The binder covers a mostly helical patch on a bacterial phosphohydrolase, where exposed aromatic and aliphatic side chains lie between acidic residues and next to a short loop carrying an arginine. All structures and outcomes here are computed rather than measured, with effects on binding inferred from how the interfaces of predicted complexes score.

Target sequence: MSSQIKDFPTVHDAYKFLRQLGASSKLIRHVTLVGEAADLLIAKLHQLSVSFNEDFVRLGVAFHDAGKILYPEELTAKGNNHELAGEELLIAHGVEPSLARCCRSHAQWEAMECSFEELLVALADTLWKGKRISQLETMVIERILGLCKRDYWELFVEMDSCFEAIASEGDLKLSRS

Starting design, a 71-residue minibinder: SVSREALRAVLRMMRRWAKENGGSGSSEENLRLAAFFASLSDEELLEKIREALLKGKFNKMHDLMRAIMAQ

Computed backbone of the complex, before any changes:
Amino acid sequence: MSSQIKDFPTVHDAYKFLRQLGASSKLIRHVTLVGEAADLLIAKLHQLSVSFNEDFVRLGVAFHDAGKILYPEELTAKGNNHELAGEELLIAHGVEPSLARCCRSHAQWEAMECSFEELLVALADTLWKGKRISQLETMVIERILGLCKRDYWELFVEMDSCFEAIASEGDLKLSRS
Amino acid sequence: SVSREALRAVLRMMRRWAKENGGSGSSEENLRLAAFFASLSDEELLEKIREALLKGKFNKMHDLMRAIMAQ
């Protein structure tokens, strides 16, 4: 192999890596904003004492749009070429395959068997855009229900409010950008 | 018992879900569920949610949707 599996102690190491691969400032800003939504989800899960791999979520968010290095037009226009291209790009440069898979799973979560962490990456990306997707959100809530001692409807209301708060912030950020 | 706030949150989720699943690419079952929910006023759907939750326990939203349509 021409390279070893790369280690990313922090999300900033991931951003540096993406820049070395050719990521634009616009792409880095984009994934940083998605990371802010992810941090709010992570904070909520900490409040609920839910155990999960938060480092995977942060890195998955940083890497999910890596294919837009190769398809930069997809930053501002519809397209899905970046999904497979990003996964292949990251693997070719030593990113752990499970983490590189976020390039596909963030968009294709409905058609794939996804980990809880992968669903959180997808959810952060949708909420950052100001979008509420009921199917994805209920999948996440149902996973949380299995990991905490809460009444389902209390959890549902709490998570619905959390998602709305994040999505409302996303609308404001998009309207100002 | 389920609060009015919770019932309205469930209603909003089901309305979004129906928009997501009322088109091409959706399963036959999901198309029927989406059409059924679209045929109901908010007050009718709230009452059906309340009735279903009084009759049974649900830990998955999709099971609740099936139960509502099966009534």

Helix 1 of the binder runs along the patch, from target Val157 at one end to Ile133, Ser134 and Gln135 at the other. Binder helices 3 and 4 meet target Trp153, and the loop between them reaches Glu142 and Leu145. Mutations are always in the binder, and residues numbered above 71 belong to the target. Each trial is compared with the baseline, the best design up to that point, which is initially the starting design.

Trial 1 introduces R16Q/N59W. In helix 1, Arg16 forms a salt bridge with target Asp160, hydrogen-bonds to Ser134 and lies against Arg132 despite their like charges, while loop residue Asn59 rests on Leu145. The pair is predicted to weaken binding severely. No reliable pose emerges; glutamine cannot keep the salt bridge, but the bulky tryptophan may also contribute.

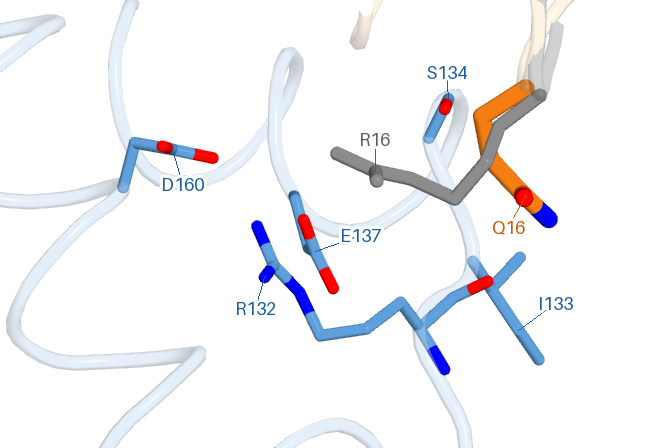
R16Q is overlaid on the baseline pose near target Arg132, Ser134 and Asp160, with the old side chain gray, the new one orange and target residues blue. Only one of the repeated predictions is pictured each time, with dashes for its possible hydrogen bonds; the text counts only contacts that most of the models share.

Trial 2 combines V2N/R12N/R16W. Val2 only grazes target Trp153, whereas Arg12 and Arg16 both pair with Asp160. The modelled interaction gets much weaker, and the binder's placement becomes uncertain. Removing both positive partners of the aspartate is a plausible cause.

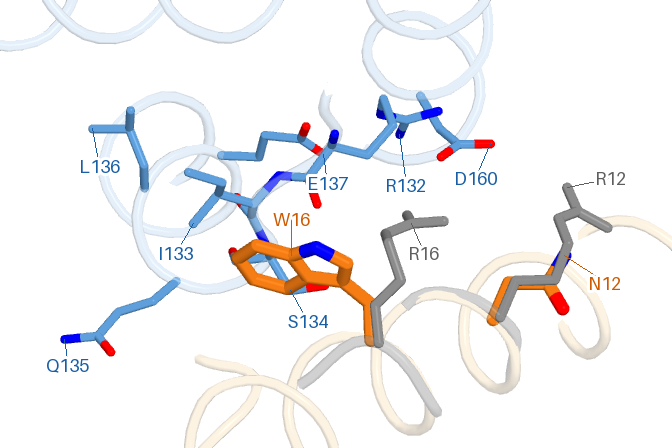
R16W and R12N are superimposed on the baseline pose beside target Arg132, Ser134, Glu137 and Asp160.

In trial 3, R16H/F58G replaces the salt-bridging Arg16 and a loop phenylalanine that lightly touches target Tyr152 and Trp153. The variant underperforms by a wide margin in silico and has no dependable pose. Histidine is probably too short and too weakly charged to stand in for arginine, and glycine may loosen the loop.

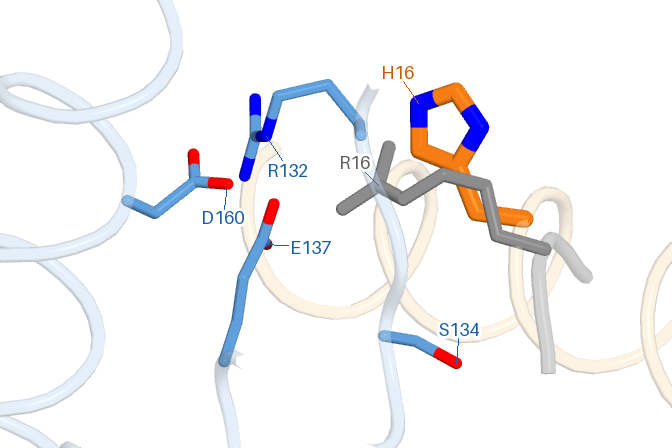
R16H is shown with target Arg132, Ser134, Glu137 and Asp160.

Trial 4 makes R16E/K60H/M61S. Besides Arg16, this alters Lys60, which lies against target Glu142, and Met61 of helix 4, which nestles among Thr138, Trp153 and Phe156 and makes backbone hydrogen bonds to Glu142 and Tyr152. The set is predicted to be very harmful, leaving the new contacts undefined. Glutamate could repel Asp160, and serine would leave much of the methionine's nonpolar site empty.

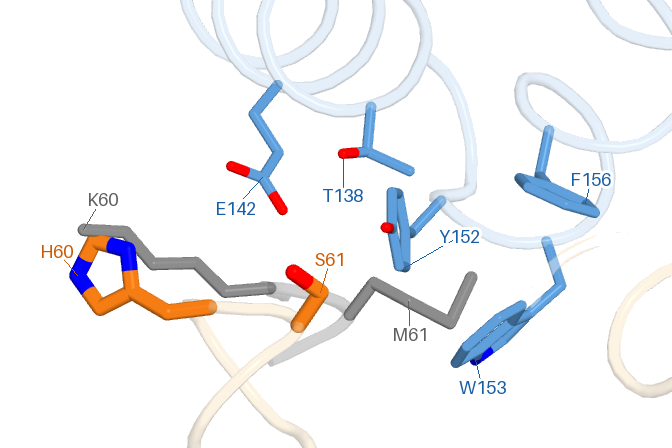
M61S and K60H are laid onto the baseline pose among target Thr138, Glu142, Tyr152, Trp153 and Phe156.

Trial 5, R12N/N59L, changes the other arginine paired with target Asp160 and the asparagine on Leu145. Predicted binding weakens sharply, and the complex cannot be placed with confidence. Since Arg16 is intact, the result may reflect the loss of charge at position 12, although the loop mutation could equally be responsible.

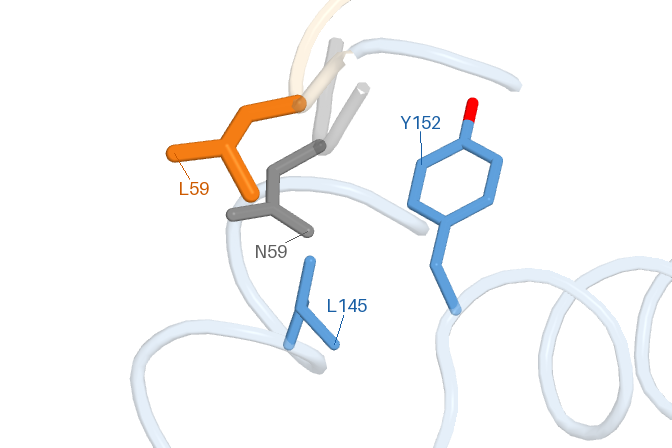
N59L appears beside target Leu145 and Tyr152.

Trial 6 tests W17F/K60N. Trp17 in helix 1 contacts target Ser134 through packing and a backbone hydrogen bond, and Lys60 leans on Glu142. The pair is predicted to strengthen binding and becomes the baseline. Asn60 still meets Glu142, while Phe17 only brushes Ser134. That serine gains a hydrogen bond from binder Glu20 and loses those from Met13 and Arg16. The smaller side chains may let the binder settle differently, but the contacts do not clearly explain the gain.

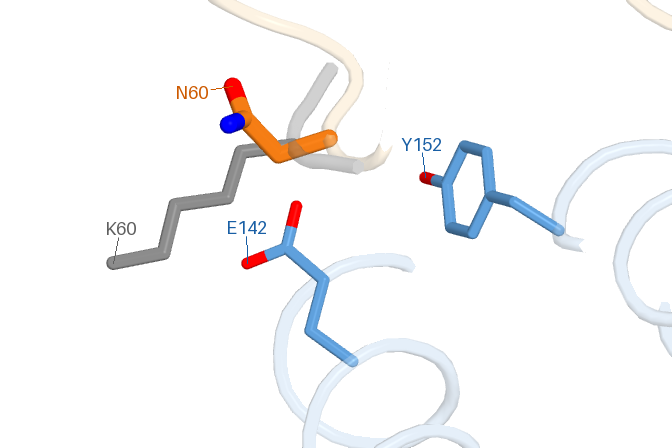
K60N is shown next to target Glu142 and Tyr152.

Trial 7 applies R16W/F17Q, replacing the arginine that touches target Arg132 and Asp160 and the phenylalanine at the edge of Ser134. The modelled interaction becomes far weaker, with no trustworthy pose. As in trial 2, tryptophan removes a charge that probably suits Asp160, though the glutamine's effect cannot be separated.

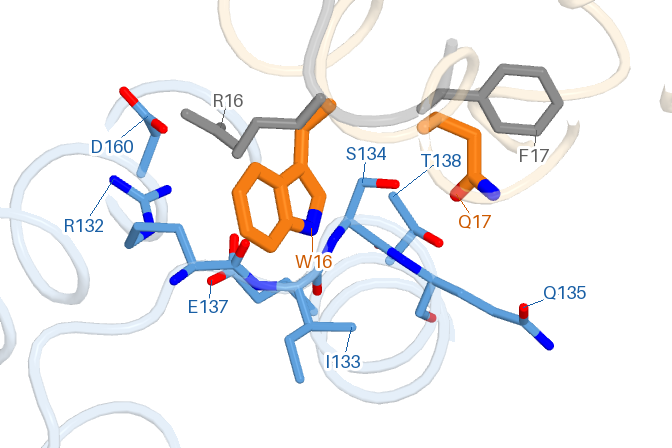
R16W and F17Q are overlaid on the baseline pose near target Arg132, Ser134, Gln135 and Asp160.

In trial 8 the mutations are E20V/N60Y. Glu20 lies against target Ile133 and Ser134, hydrogen-bonding to the serine and to the backbone of Ser134 and Gln135; Asn60 contacts Glu142. This combination is predicted to be highly harmful, and its bound arrangement is unresolved. A carboxylate suits the exposed backbone amides at the start of a target helix, so valine likely forfeits a useful anchor. Tyrosine may also crowd the binder loop.

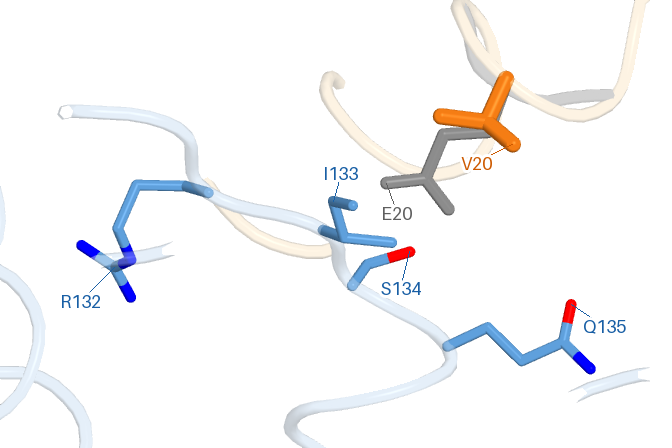
E20V is superimposed on the baseline pose with target Arg132, Ile133, Ser134 and Gln135.

Trial 9 pairs E5I/M61Y. Glu5, early in helix 1, rests on target Val157, and Met61 sits against Thr138, Trp153 and Phe156. In silico, the variant greatly underperforms the baseline and yields no credible pose. A rigid, polar-tipped tyrosine may not fit where flexible methionine does, although Ile5 could share the blame.

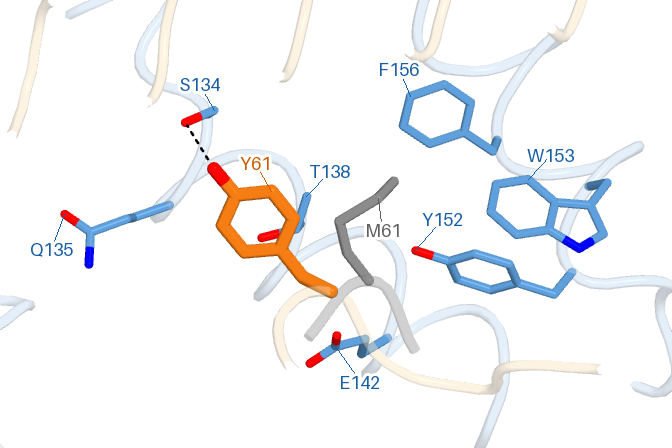
M61Y is shown among target Thr138, Glu142, Tyr152, Trp153 and Phe156.

Trial 10, E5W/N59H, again changes the glutamate on target Val157, along with Asn59, which now only skims Glu142, Leu145 and Tyr152. The mutations are predicted to weaken binding, though less drastically than those of trial 9. Trp5 makes glancing contact with Val157 and Ser161, as His59 does with Leu145 and Tyr152. The larger rings apparently add little packing at these peripheral sites.

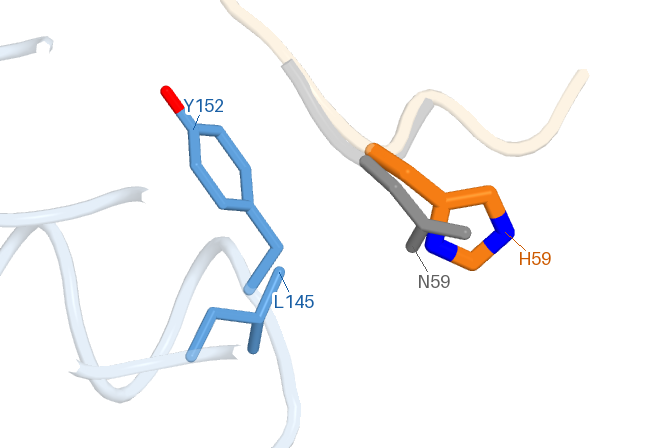
N59H appears with target Leu145 and Tyr152.

Trial 11 introduces R16E/E20I/L64M. Arg16 pairs with target Asp160, Glu20 bonds to Ser134 and Gln135, and Leu64 in helix 4 presses on Trp153. The modelled interaction gets much weaker, and no pose is well supported. Reversing one charge and removing another probably matters more than the conservative change to methionine, but the trial does not distinguish them.

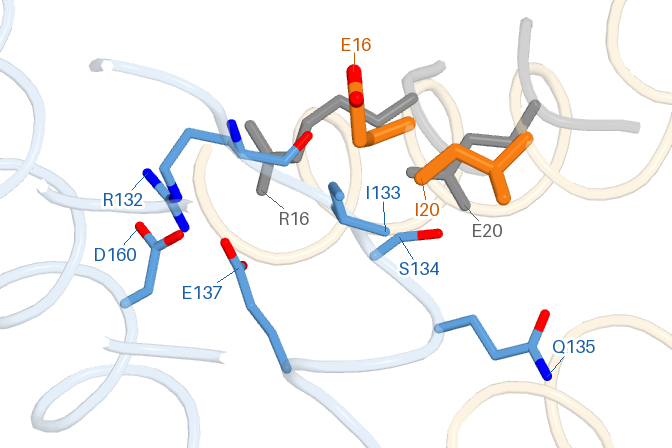
E20I and R16E are laid onto the baseline pose beside target Arg132, Ile133, Ser134, Gln135 and Asp160.

Trial 12 makes V10P/M13Q within helix 1. Val10 covers target Trp153 and Phe156, and Met13 spans Ser134, Thr138 and Phe156. A large weakening of binding is predicted. Pro10 hardly reaches the aromatic rings, while Gln13 keeps Phe156 and hydrogen-bonds to Ser134. Binder Glu20 loses Ile133 and the Gln135 backbone, Asn60 loses its packing on Glu142, and Arg12 approaches the like-charged Arg132. Proline likely distorts the helix, and glutamine may be too polar for this site.

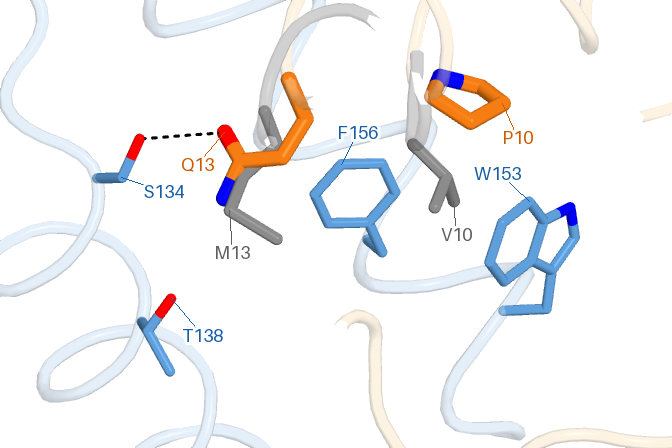
M13Q and V10P are shown against target Ser134, Thr138, Trp153 and Phe156.

Trial 13 tests M13F/F17L, exchanging the same methionine on target Ser134, Thr138 and Phe156 and the phenylalanine that brushes Ser134. The variant outperforms the baseline in silico and replaces it. Phe13 keeps the methionine's partners and adds Glu137 and a backbone hydrogen bond to Ser134, while Leu17 settles on Ser134 and Gln135. Binder Arg16 now packs against and hydrogen-bonds to Ser134, although the salt bridges to Asp160 and a bond from Glu20 to the serine disappear. Fuller packing seems to outweigh these losses, with neither mutation isolated as the cause.

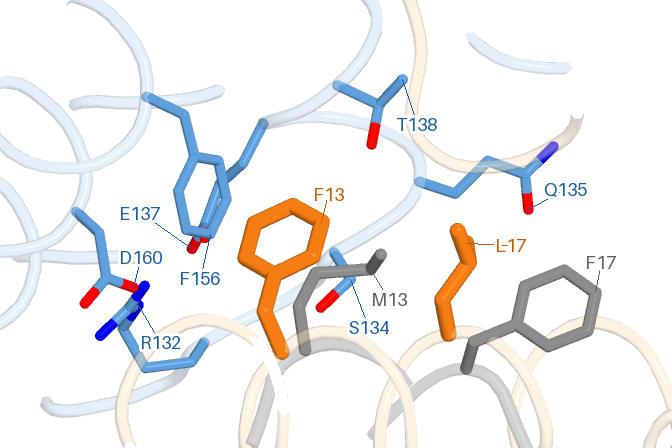
M13F and F17L appear with target Ser134, Gln135, Glu137, Thr138 and Phe156.

Trial 14 combines A9K/E20Y/F58W. Ala9 scarcely touches target Phe156 and Asp160, Glu20 holds the backbone of Ser134 and Gln135, and Phe58 now lies on Trp153 with a backbone hydrogen bond to it. Together the mutations are predicted to be very harmful. Lys9 and Arg16 form salt bridges with Asp160, and Tyr20 hydrogen-bonds to Glu110 while touching Ile133 and Gln135. However, the backbone hydrogen bonds at positions 20 and 58 are gone, which suggests that the new polar contacts are poor substitutes.

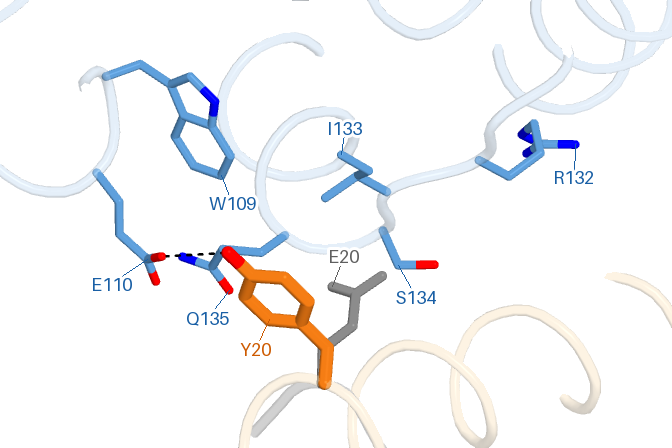
E20Y is shown near target Glu110, Ile133, Ser134 and Gln135.

In trial 15, F13M/L17F/N60G restores the earlier residues at positions 13 and 17, which currently cover target Ser134 and its neighbours, and removes the side chain resting on Glu142. The modelled interaction becomes far weaker. Met13 contacts only Ser134 and Phe156, Phe17 and Gly60 make marginal contact, and binder Phe58 loses its hydrogen bond to Trp153. The Asp160 salt bridges return without compensating. Because this variant differs from the trial 6 design only by Gly60, the size of the drop hints that glycine carries its own cost, perhaps through loop flexibility.

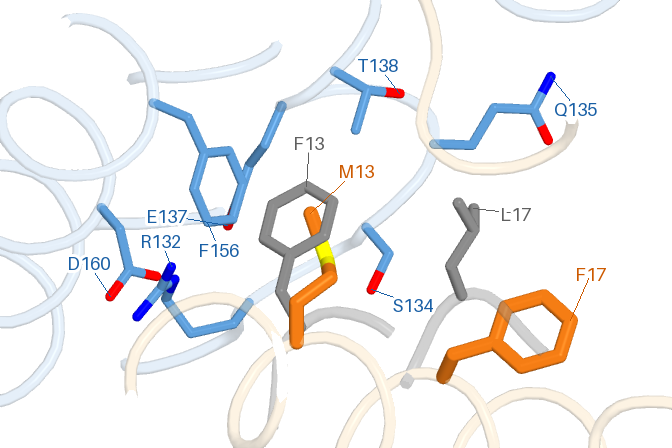
F13M and L17F are shown beside target Ser134, Gln135, Thr138 and Phe156.

Trial 16 applies F13L/L53F/F58I. Phe13 contacts target Ser134, Glu137, Thr138 and Phe156, while Leu53 of helix 3 and Phe58 both lie against Trp153. The set is predicted to weaken binding greatly. Leu13 retains only Ser134 and Phe156, Phe53 stays on Trp153, and Ile58 keeps its backbone hydrogen bond but not its packing. Reduced aromatic surface at positions 13 and 58 is a likely cause, despite contacts gained by binder Glu5, Ala9 and Arg12.

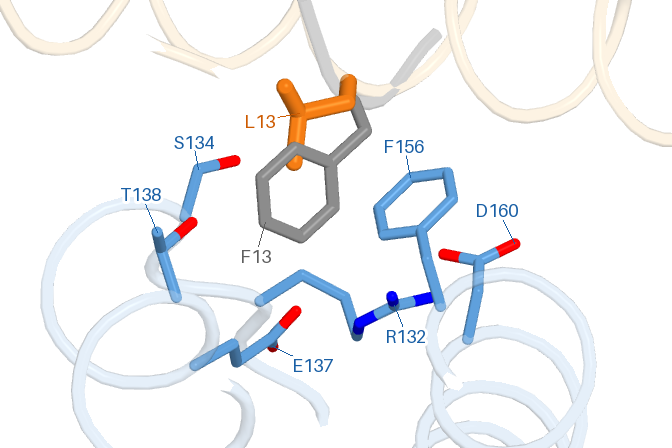
F13L appears among target Ser134, Glu137, Thr138 and Phe156.

Trial 17 introduces A6L/L17F/M69K. Ala6 in helix 1 just reaches target Val157, Leu17 rests on Ser134 and Gln135, and Met69 in helix 4 has no persistent target contact. The combination is predicted to be helpful and is carried forward. Leu6 packs against Trp153 and Val157, and binder Glu5, Ala9 and Arg12 engage Val157, Phe156 and Asp160, respectively. Phe17 only grazes Ser134, Lys69 finds no steady partner, and Phe13 gives up Glu137, Thr138 and its hydrogen bond. Better coverage of the hydrophobic patch by Leu6 is a plausible explanation, though it is not tested alone.

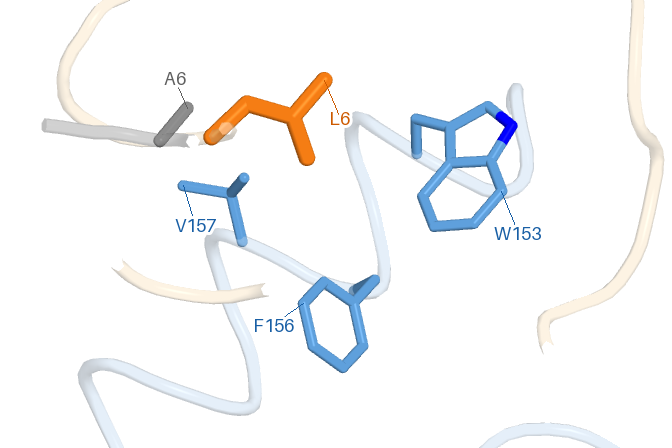
A6L is shown with target Trp153, Phe156 and Val157.

The best design overall is that of trial 17, which carries A6L/M13F/W17F/K60N/M69K relative to the start. It far outperforms the starting design in silico, and its interface is predicted with confidence.

Final sequence: SVSRELLRAVLRFMRRFAKENGGSGSSEENLRLAAFFASLSDEELLEKIREALLKGKFNNMHDLMRAIKAQ

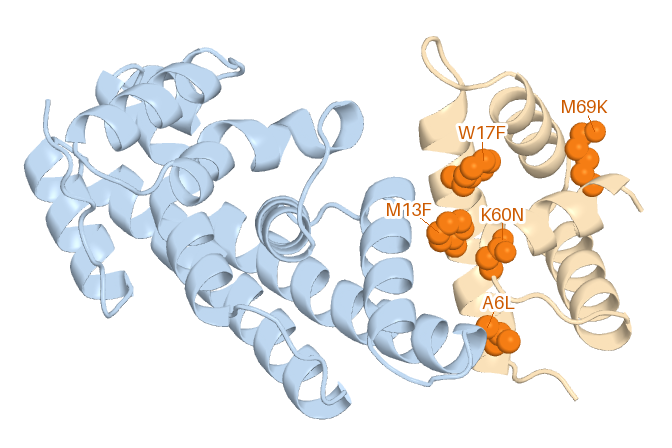
The whole final complex is shown with the target pale blue, the binder pale orange and the side chains that differ from the start as orange spheres.

The predictions favor a binder that covers target Trp153, Phe156 and Val157 with nonpolar side chains. Binder Leu6, Ala9, Val10 and Phe13 do this from helix 1, while Leu53, Phe58, Met61 and Leu64 gather around Trp153. The best designs have phenylalanine at positions 13 and 58 and a flexible methionine at 61. Position 17 accommodates either phenylalanine or leucine, and asparagine serves at 60.

Beside this core, the predictions favor glutamate at binder position 20, bonded to the backbone of target Ser134 and Gln135, and arginines at 12 and 16 near Asp160. Every variant that replaces one of these residues is predicted to bind much more weakly, although trial 13 shows that a design can improve without the salt bridges themselves. The models also argue against proline within helix 1, glycine in the contacting loop, and serine or tyrosine at position 61. Since every trial changes several residues together, these preferences are inferences from combinations of mutations.